Editing a nanobody against Methanoculleus endoribonuclease L-PSP

The surface that the nanobody covered on endoribonuclease L-PSP from Methanoculleus was mostly helical, with loops at its edges, and mixed hydrophobic side chains with several acidic ones. Every structure and binding outcome here came from prediction, and none from measurement.

Target sequence: MSGQIGLDPATGTLLDTVEGEARQAMENPWAVLLEAGLDFSDAVQTRIYLPDLANFETVNAVYAAYFEEPFPVRSTVEISALPRGARVEIEMIARVR

Starting nanobody: QVQLQESGGGLVQAGGSLRLSCAASGRTISDYIMGWFRQAPGKEREFVATIGAFGGVAYYTDSVKGRFTISRDNAKNTVYLQMNSLKPDDTAVYYCAAVPIGASRGVRADSYYYWGQGTQVTVSS

Residues were numbered sequentially along each chain, without an antibody numbering scheme. At the start, the binder's CDR2 lay along the target helix running from Arg23 to Glu35, and its CDR1 residue Ile33 rested on that helix's Trp30. CDR3 reached target Leu34, Asp39, Ser41, Ala65 and Tyr66.

Trial 1 made Gly52Leu/Ser104Ala in the starting design. Binder Gly52, in CDR2, had only grazed target Glu27 and Trp30, while Ser104, in CDR3, had hydrogen-bonded to target Asp39. Predicted binding was weaker, and the complex could not be modelled with confidence. Leucine may have fitted poorly, or alanine's inability to make the side-chain hydrogen bond may have mattered, but the pair could not be separated.

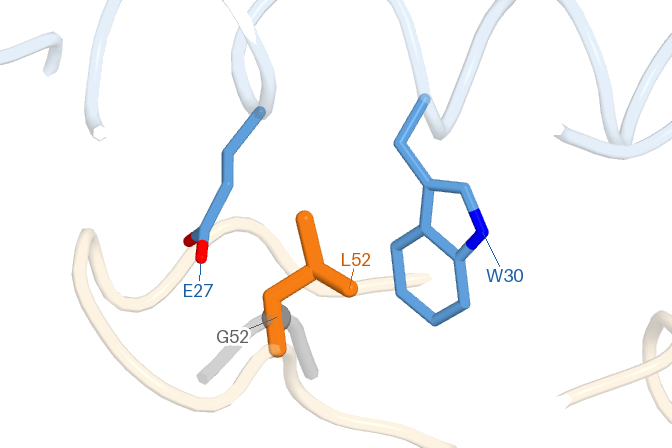
Gly52Leu is shown near target Glu27 and Trp30, with the old residue in gray, the new side chain in orange and the target's residues in blue. Only one of the repeated predictions is pictured each time, with dashes for its possible hydrogen bonds; only those that persist from model to model count as bonds in the text.

Trial 2 tested Tyr59Glu in CDR2. The tyrosine had packed against target Leu34 and Glu35 and hydrogen-bonded to the latter. The modelled interaction got much weaker, with no reliable placement of the binder. Glutamate removed the aromatic surface and would have put a negative charge beside Glu35, both plausible costs.

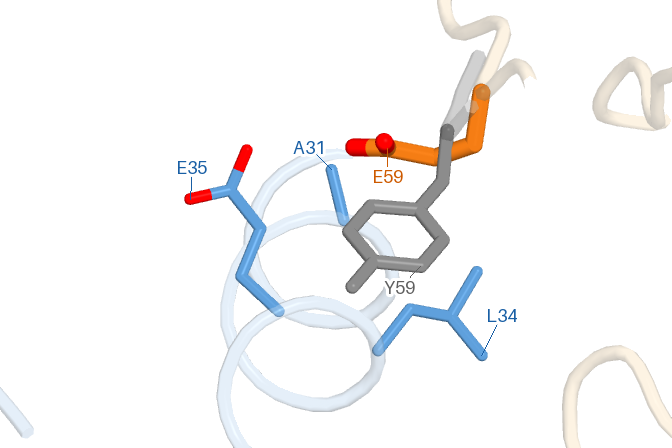
Tyr59Glu is shown with target Ala31, Leu34 and Glu35.

Trial 3 introduced Val99Glu at a CDR3 position that had no consistent contact with the target. The edit was predicted to be harmful, and the binding arrangement became uncertain. No lost contact explained this, although a charge here might have disturbed the loop's own packing.

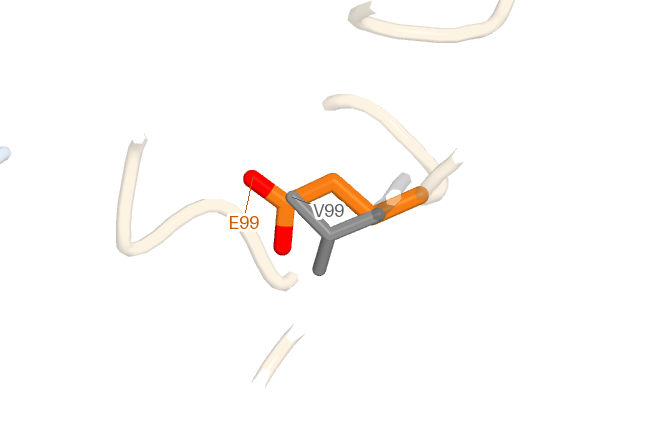
Val99Glu is shown with no target residue close enough to be drawn.

In trial 4, Ser104Asn replaced the serine that hydrogen-bonded to target Asp39. Predicted binding was essentially unchanged. Asparagine bonded to target Trp30 instead, and binder Arg108 came near the like charge of target Arg97. One polar contact seemed to have substituted for another, and the starting sequence remained the best design so far.

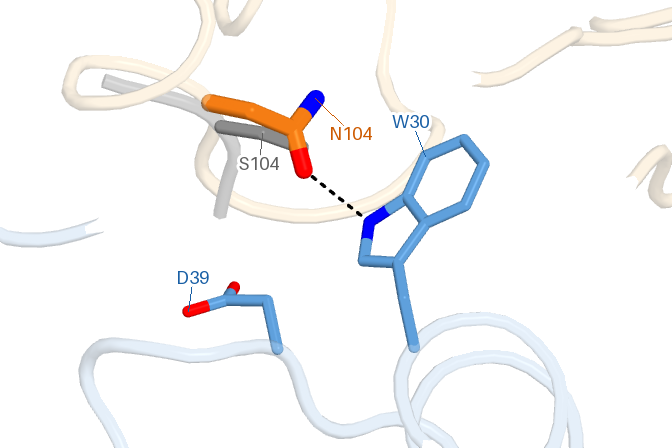
Ser104Asn is shown with target Trp30 and Asp39.

Trial 5 made Phe54Gln in CDR2, where phenylalanine had lain against target Arg23 and Gln24 and bonded through its backbone to Glu27. The nanobody was predicted to bind more tightly, and the edit was carried forward. Glutamine kept the same contacts, so they alone did not explain the gain. A polar amide may simply have suited these charged and polar neighbours better than a hydrophobic ring.

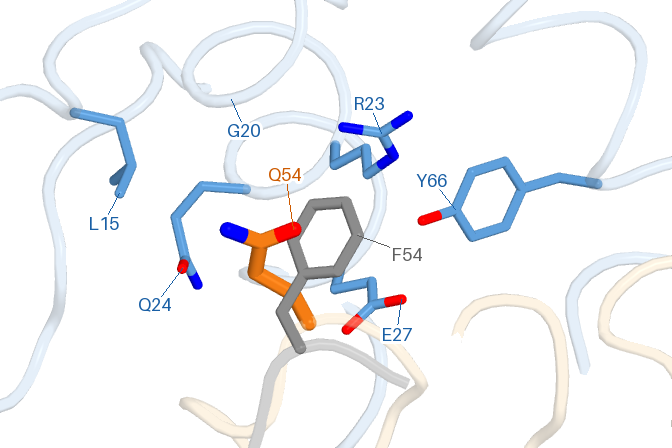
Phe54Gln is shown among target residues including Arg23, Gln24 and Glu27.

Trial 6 combined Gly56Arg/Ile101Val. Binder Gly56, in CDR2, had been at the edge of contact with target Pro9 and Gln24, and Ile101, in CDR3, had packed against target Ala65 and Tyr66. Predicted binding was stronger, and both edits joined the best design so far. Arg56 lay against target Asp8, Pro9, Leu15 and Gln24, forming a salt bridge to Asp8 and a hydrogen bond to Gln24. Val101 kept isoleucine's partners, while binder Lys65 lost a salt bridge to target Glu35. Arginine's reach and charge offered a likely explanation, but neither edit was tested alone.

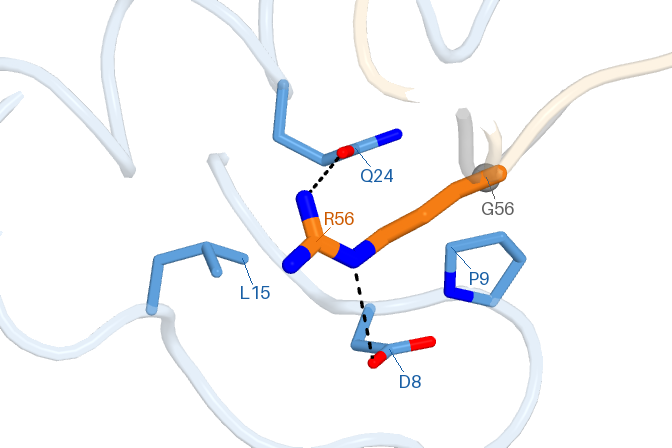
Gly56Arg is shown with target Asp8, Pro9, Leu15 and Gln24.

Trial 7 tried Arg56Ser/Tyr59Gln. The arginine had spanned the target patch around Asp8 and Gln24, and the tyrosine had covered target Leu34 and Glu35. The modelled interaction became far weaker, and no dependable pose emerged. Serine could not form the salt bridge and glutamine lacked the ring, so either loss, or both, could have been responsible.

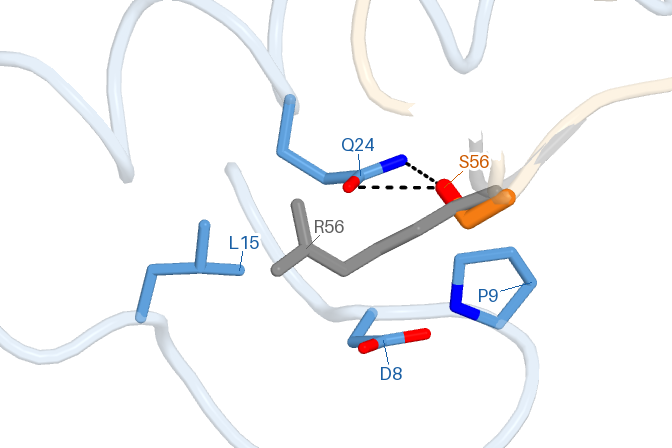
Arg56Ser is shown with target Asp8, Pro9, Leu15 and Gln24.

Trial 8 made Gly106Ser in CDR3, where the glycine backbone had hydrogen-bonded to target Asp39. This was predicted to be very harmful. Ser106 made only marginal contact with Asp39, and binder Arg56 lost its hydrogen bond to target Gln24, although binder Val57 gained packing on target Glu27. The loop probably needed glycine's small size or backbone freedom to approach the aspartate.

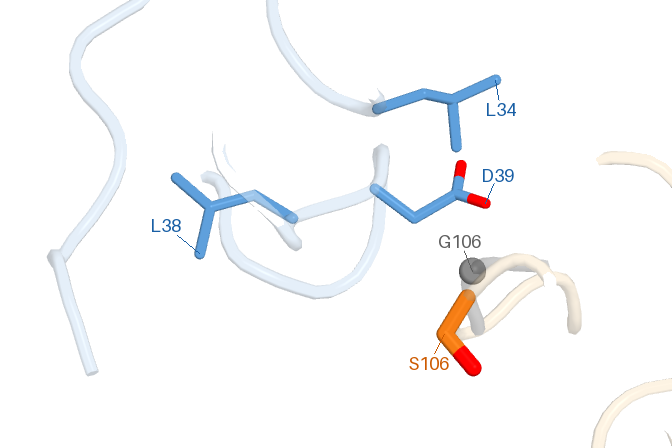
Gly106Ser is shown with target Leu34, Leu38 and Asp39.

In trial 9, Val101Thr put a hydroxyl in place of one methyl group on the valine that packed against target Ala65 and Tyr66. The design was predicted to bind more weakly. Threonine retained only Tyr66. Binder Ala53 and Gln54 lost their backbone bonds to target Glu27, and Arg56 lost packing on target Asp8. Binder Val57 gained contact with Glu27 and binder Lys65 regained its salt bridge, apparently without compensating. Since both isoleucine and valine had served here, the site seemed to prefer a nonpolar side chain.

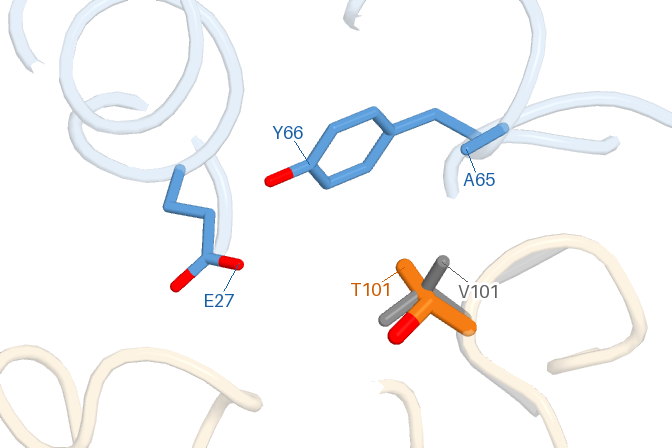
Val101Thr is shown with target Glu27, Ala65 and Tyr66.

Trial 10 tested Thr50Ser, trimming a methyl group from a CDR2 residue that rested on target Trp30. The edit was predicted to be harmless but offered no gain, so threonine stayed. Serine only brushed target Trp30 and Leu34, suggesting that the methyl's packing had contributed little.

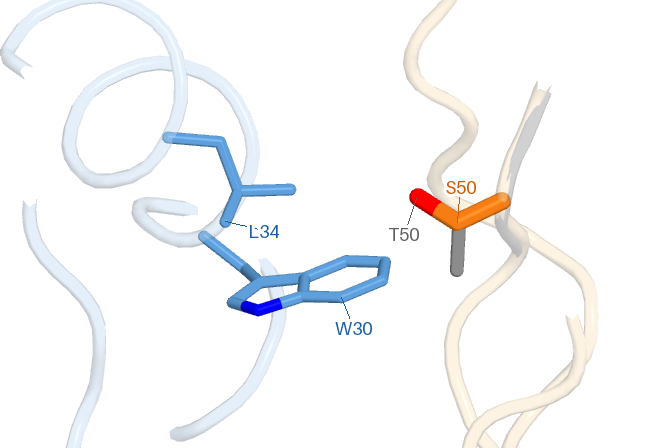
Thr50Ser is shown with target Trp30 and Leu34.

Trial 11 returned to the serine that bonded to target Asp39, this time with Ser104Thr. Predicted binding was weaker. Threonine kept the hydrogen bond and added packing on Asp39, so the contacts did not account for the decline. Its branch next to the backbone, absent from both serine and asparagine, may have strained the loop.

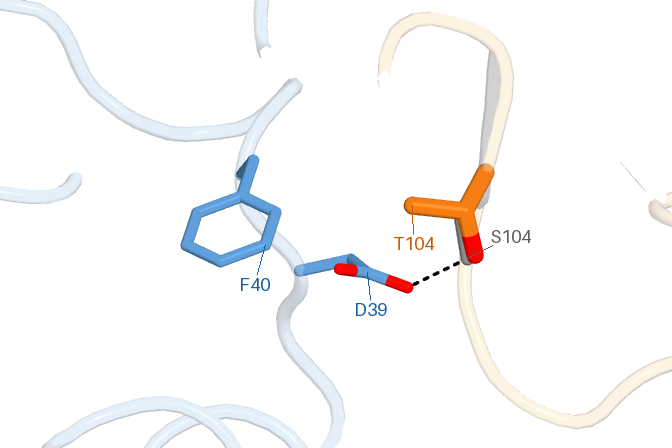
Ser104Thr is shown with target Asp39 and Phe40.

Trial 12 made Gly52Ile alone, at the glycine that had scarcely reached target Glu27 and Trp30. The modelled interaction got stronger, and this became the best design so far. Isoleucine packed against both residues and also target Phe40, although binder Ala53 lost its backbone bond to Glu27 and Val101 lost contact with target Ala65. Filling a gap beside two aromatic rings probably outweighed those losses. The similarly sized leucine in trial 1 had differed in shape and come with another edit on an earlier design, so size alone could not be assumed to suffice.

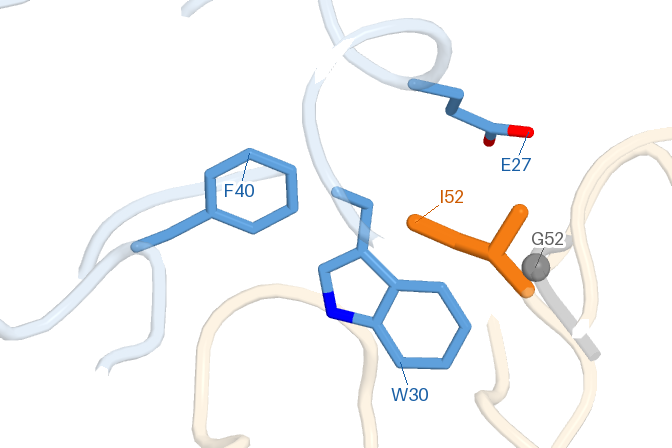
Gly52Ile is shown with target Glu27, Trp30 and Phe40.

Trial 13 paired Ile52Gly/Val57Thr in CDR2. The isoleucine had packed against target Glu27, Trp30 and Phe40, and the valine against target Trp30 and Ala31. Predicted binding was much weaker. Gly52 again made little contact, while Thr57 packed on Glu27 and Trp30 and hydrogen-bonded to target Gln24 and the Glu27 backbone. Neighbouring contacts shifted too, with binder Gln54 gaining a bond to Gln24 and Arg56 losing one. The new polar contacts apparently could not replace the hydrophobic packing. Trial 12 suggested that removing isoleucine was part of the cost, but threonine's share remained unknown.

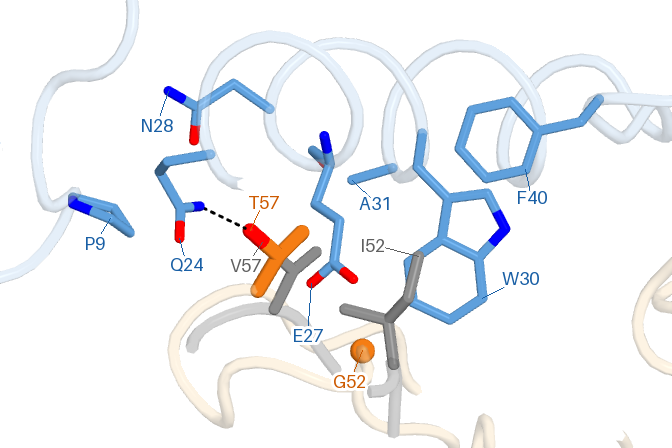
Ile52Gly/Val57Thr is shown among target residues including Gln24, Glu27, Trp30, Ala31 and Phe40.

Trial 14 introduced Ile51Met at a CDR2 residue that hardly touched target Trp30. The nanobody was predicted to bind far more weakly. Methionine was just as peripheral, but binder Gln54 lost its packing on target Arg23 and Glu27 and its backbone bond to Glu27. It gained a hydrogen bond to Arg23, and binder Val57 and Tyr59 picked up some packing. The effect was probably indirect, with isoleucine helping to hold CDR2 in shape.

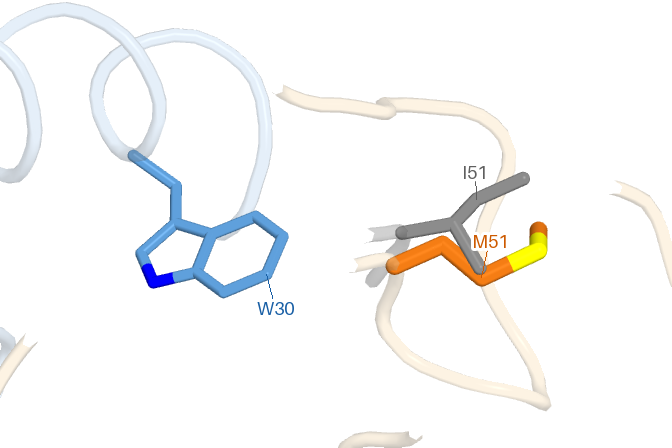
Ile51Met is shown with target Trp30.

In trial 15, Val107Leu enlarged the CDR3 side chain that lay against target Leu34. The modelled interaction was about as strong as before, and valine was retained. Leucine kept the Leu34 contact, and binder Tyr59 gained packing on target Ala31. Either aliphatic residue seemed adequate for this hydrophobic partner.

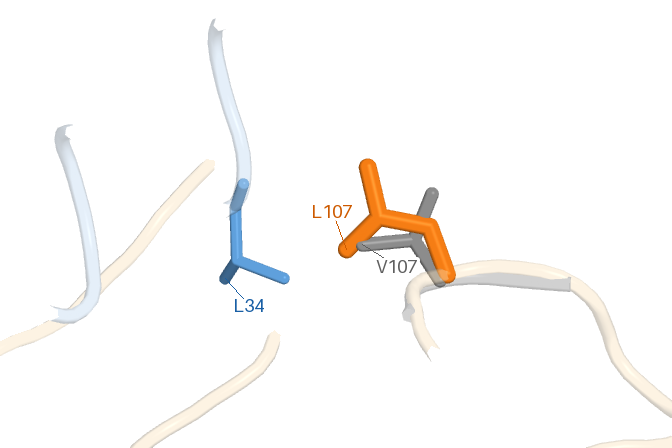
Val107Leu is shown with target Leu34.

Trial 16 combined Ile52Trp/Val107Tyr. The isoleucine had sat against target Glu27, Trp30 and Phe40, and the valine against target Leu34. The pair was predicted to be very harmful, and the binder could not be placed reliably. One or both rings may have been too bulky for spaces that had accommodated aliphatic side chains.

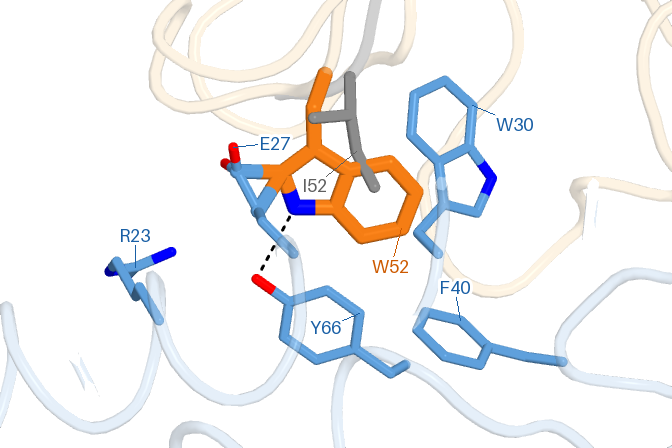
Ile52Trp is shown among target residues including Glu27, Trp30 and Phe40.

Trial 17 made Gly55Tyr, at a CDR2 glycine only lightly in touch with target Glu27. Predicted binding became far weaker, leaving the pose uncertain. Tyrosine may have crowded the target helix, or the turn may have required a backbone shape that glycine adopts most easily.

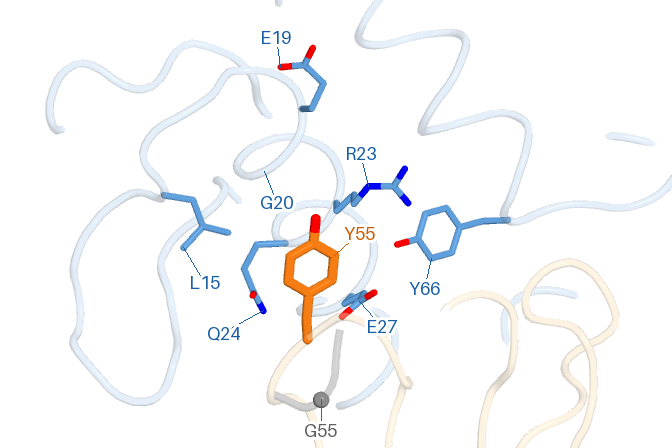
Gly55Tyr is shown among target residues including Arg23, Gln24 and Glu27.

The best design overall came from trial 12 and carried Gly52Ile/Phe54Gln/Gly56Arg/Ile101Val. It had a confidently modelled interface and was predicted to bind much more tightly than the starting nanobody.

Final nanobody: QVQLQESGGGLVQAGGSLRLSCAASGRTISDYIMGWFRQAPGKEREFVATIIAQGRVAYYTDSVKGRFTISRDNAKNTVYLQMNSLKPDDTAVYYCAAVPVGASRGVRADSYYYWGQGTQVTVSS

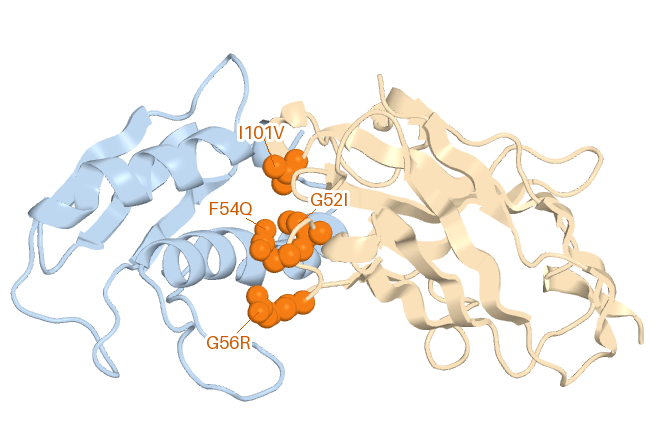
The final complex is shown with the target in pale blue, the binder in pale orange and the side chains that differ from the start as orange spheres.

For this target, the predictions favored hydrophobic packing around its Trp30, flanked by polar contacts. Binder Ile52 filled the space by target Trp30 and Phe40, with binder Ile33, Thr50 and Val57 also covering the tryptophan. At the helix's polar end, they favored binder Gln54 beside target Arg23 and Glu27, and a design with Arg56 reaching target Asp8 and Gln24, though that arginine's effect was never isolated. At the other end, binder Tyr59 supplied both a ring and a hydrogen bond for target Leu34 and Glu35.

In CDR3, the predictions favored a nonpolar residue at 101 against target Tyr66, serine or asparagine at 104, glycine at 106 beside target Asp39, and valine or leucine at 107 against target Leu34. Binder Gly102 and Arg105 also contacted target Ala65 and Ser41, respectively, but were never varied. The changes to avoid were glutamate at binder 59 or 99, threonine at 101 or 104, methionine at 51, tyrosine at 55, serine at 106, and large aromatics at 52 and 107 together. Sparse contact with the target did not by itself make a position safe to edit.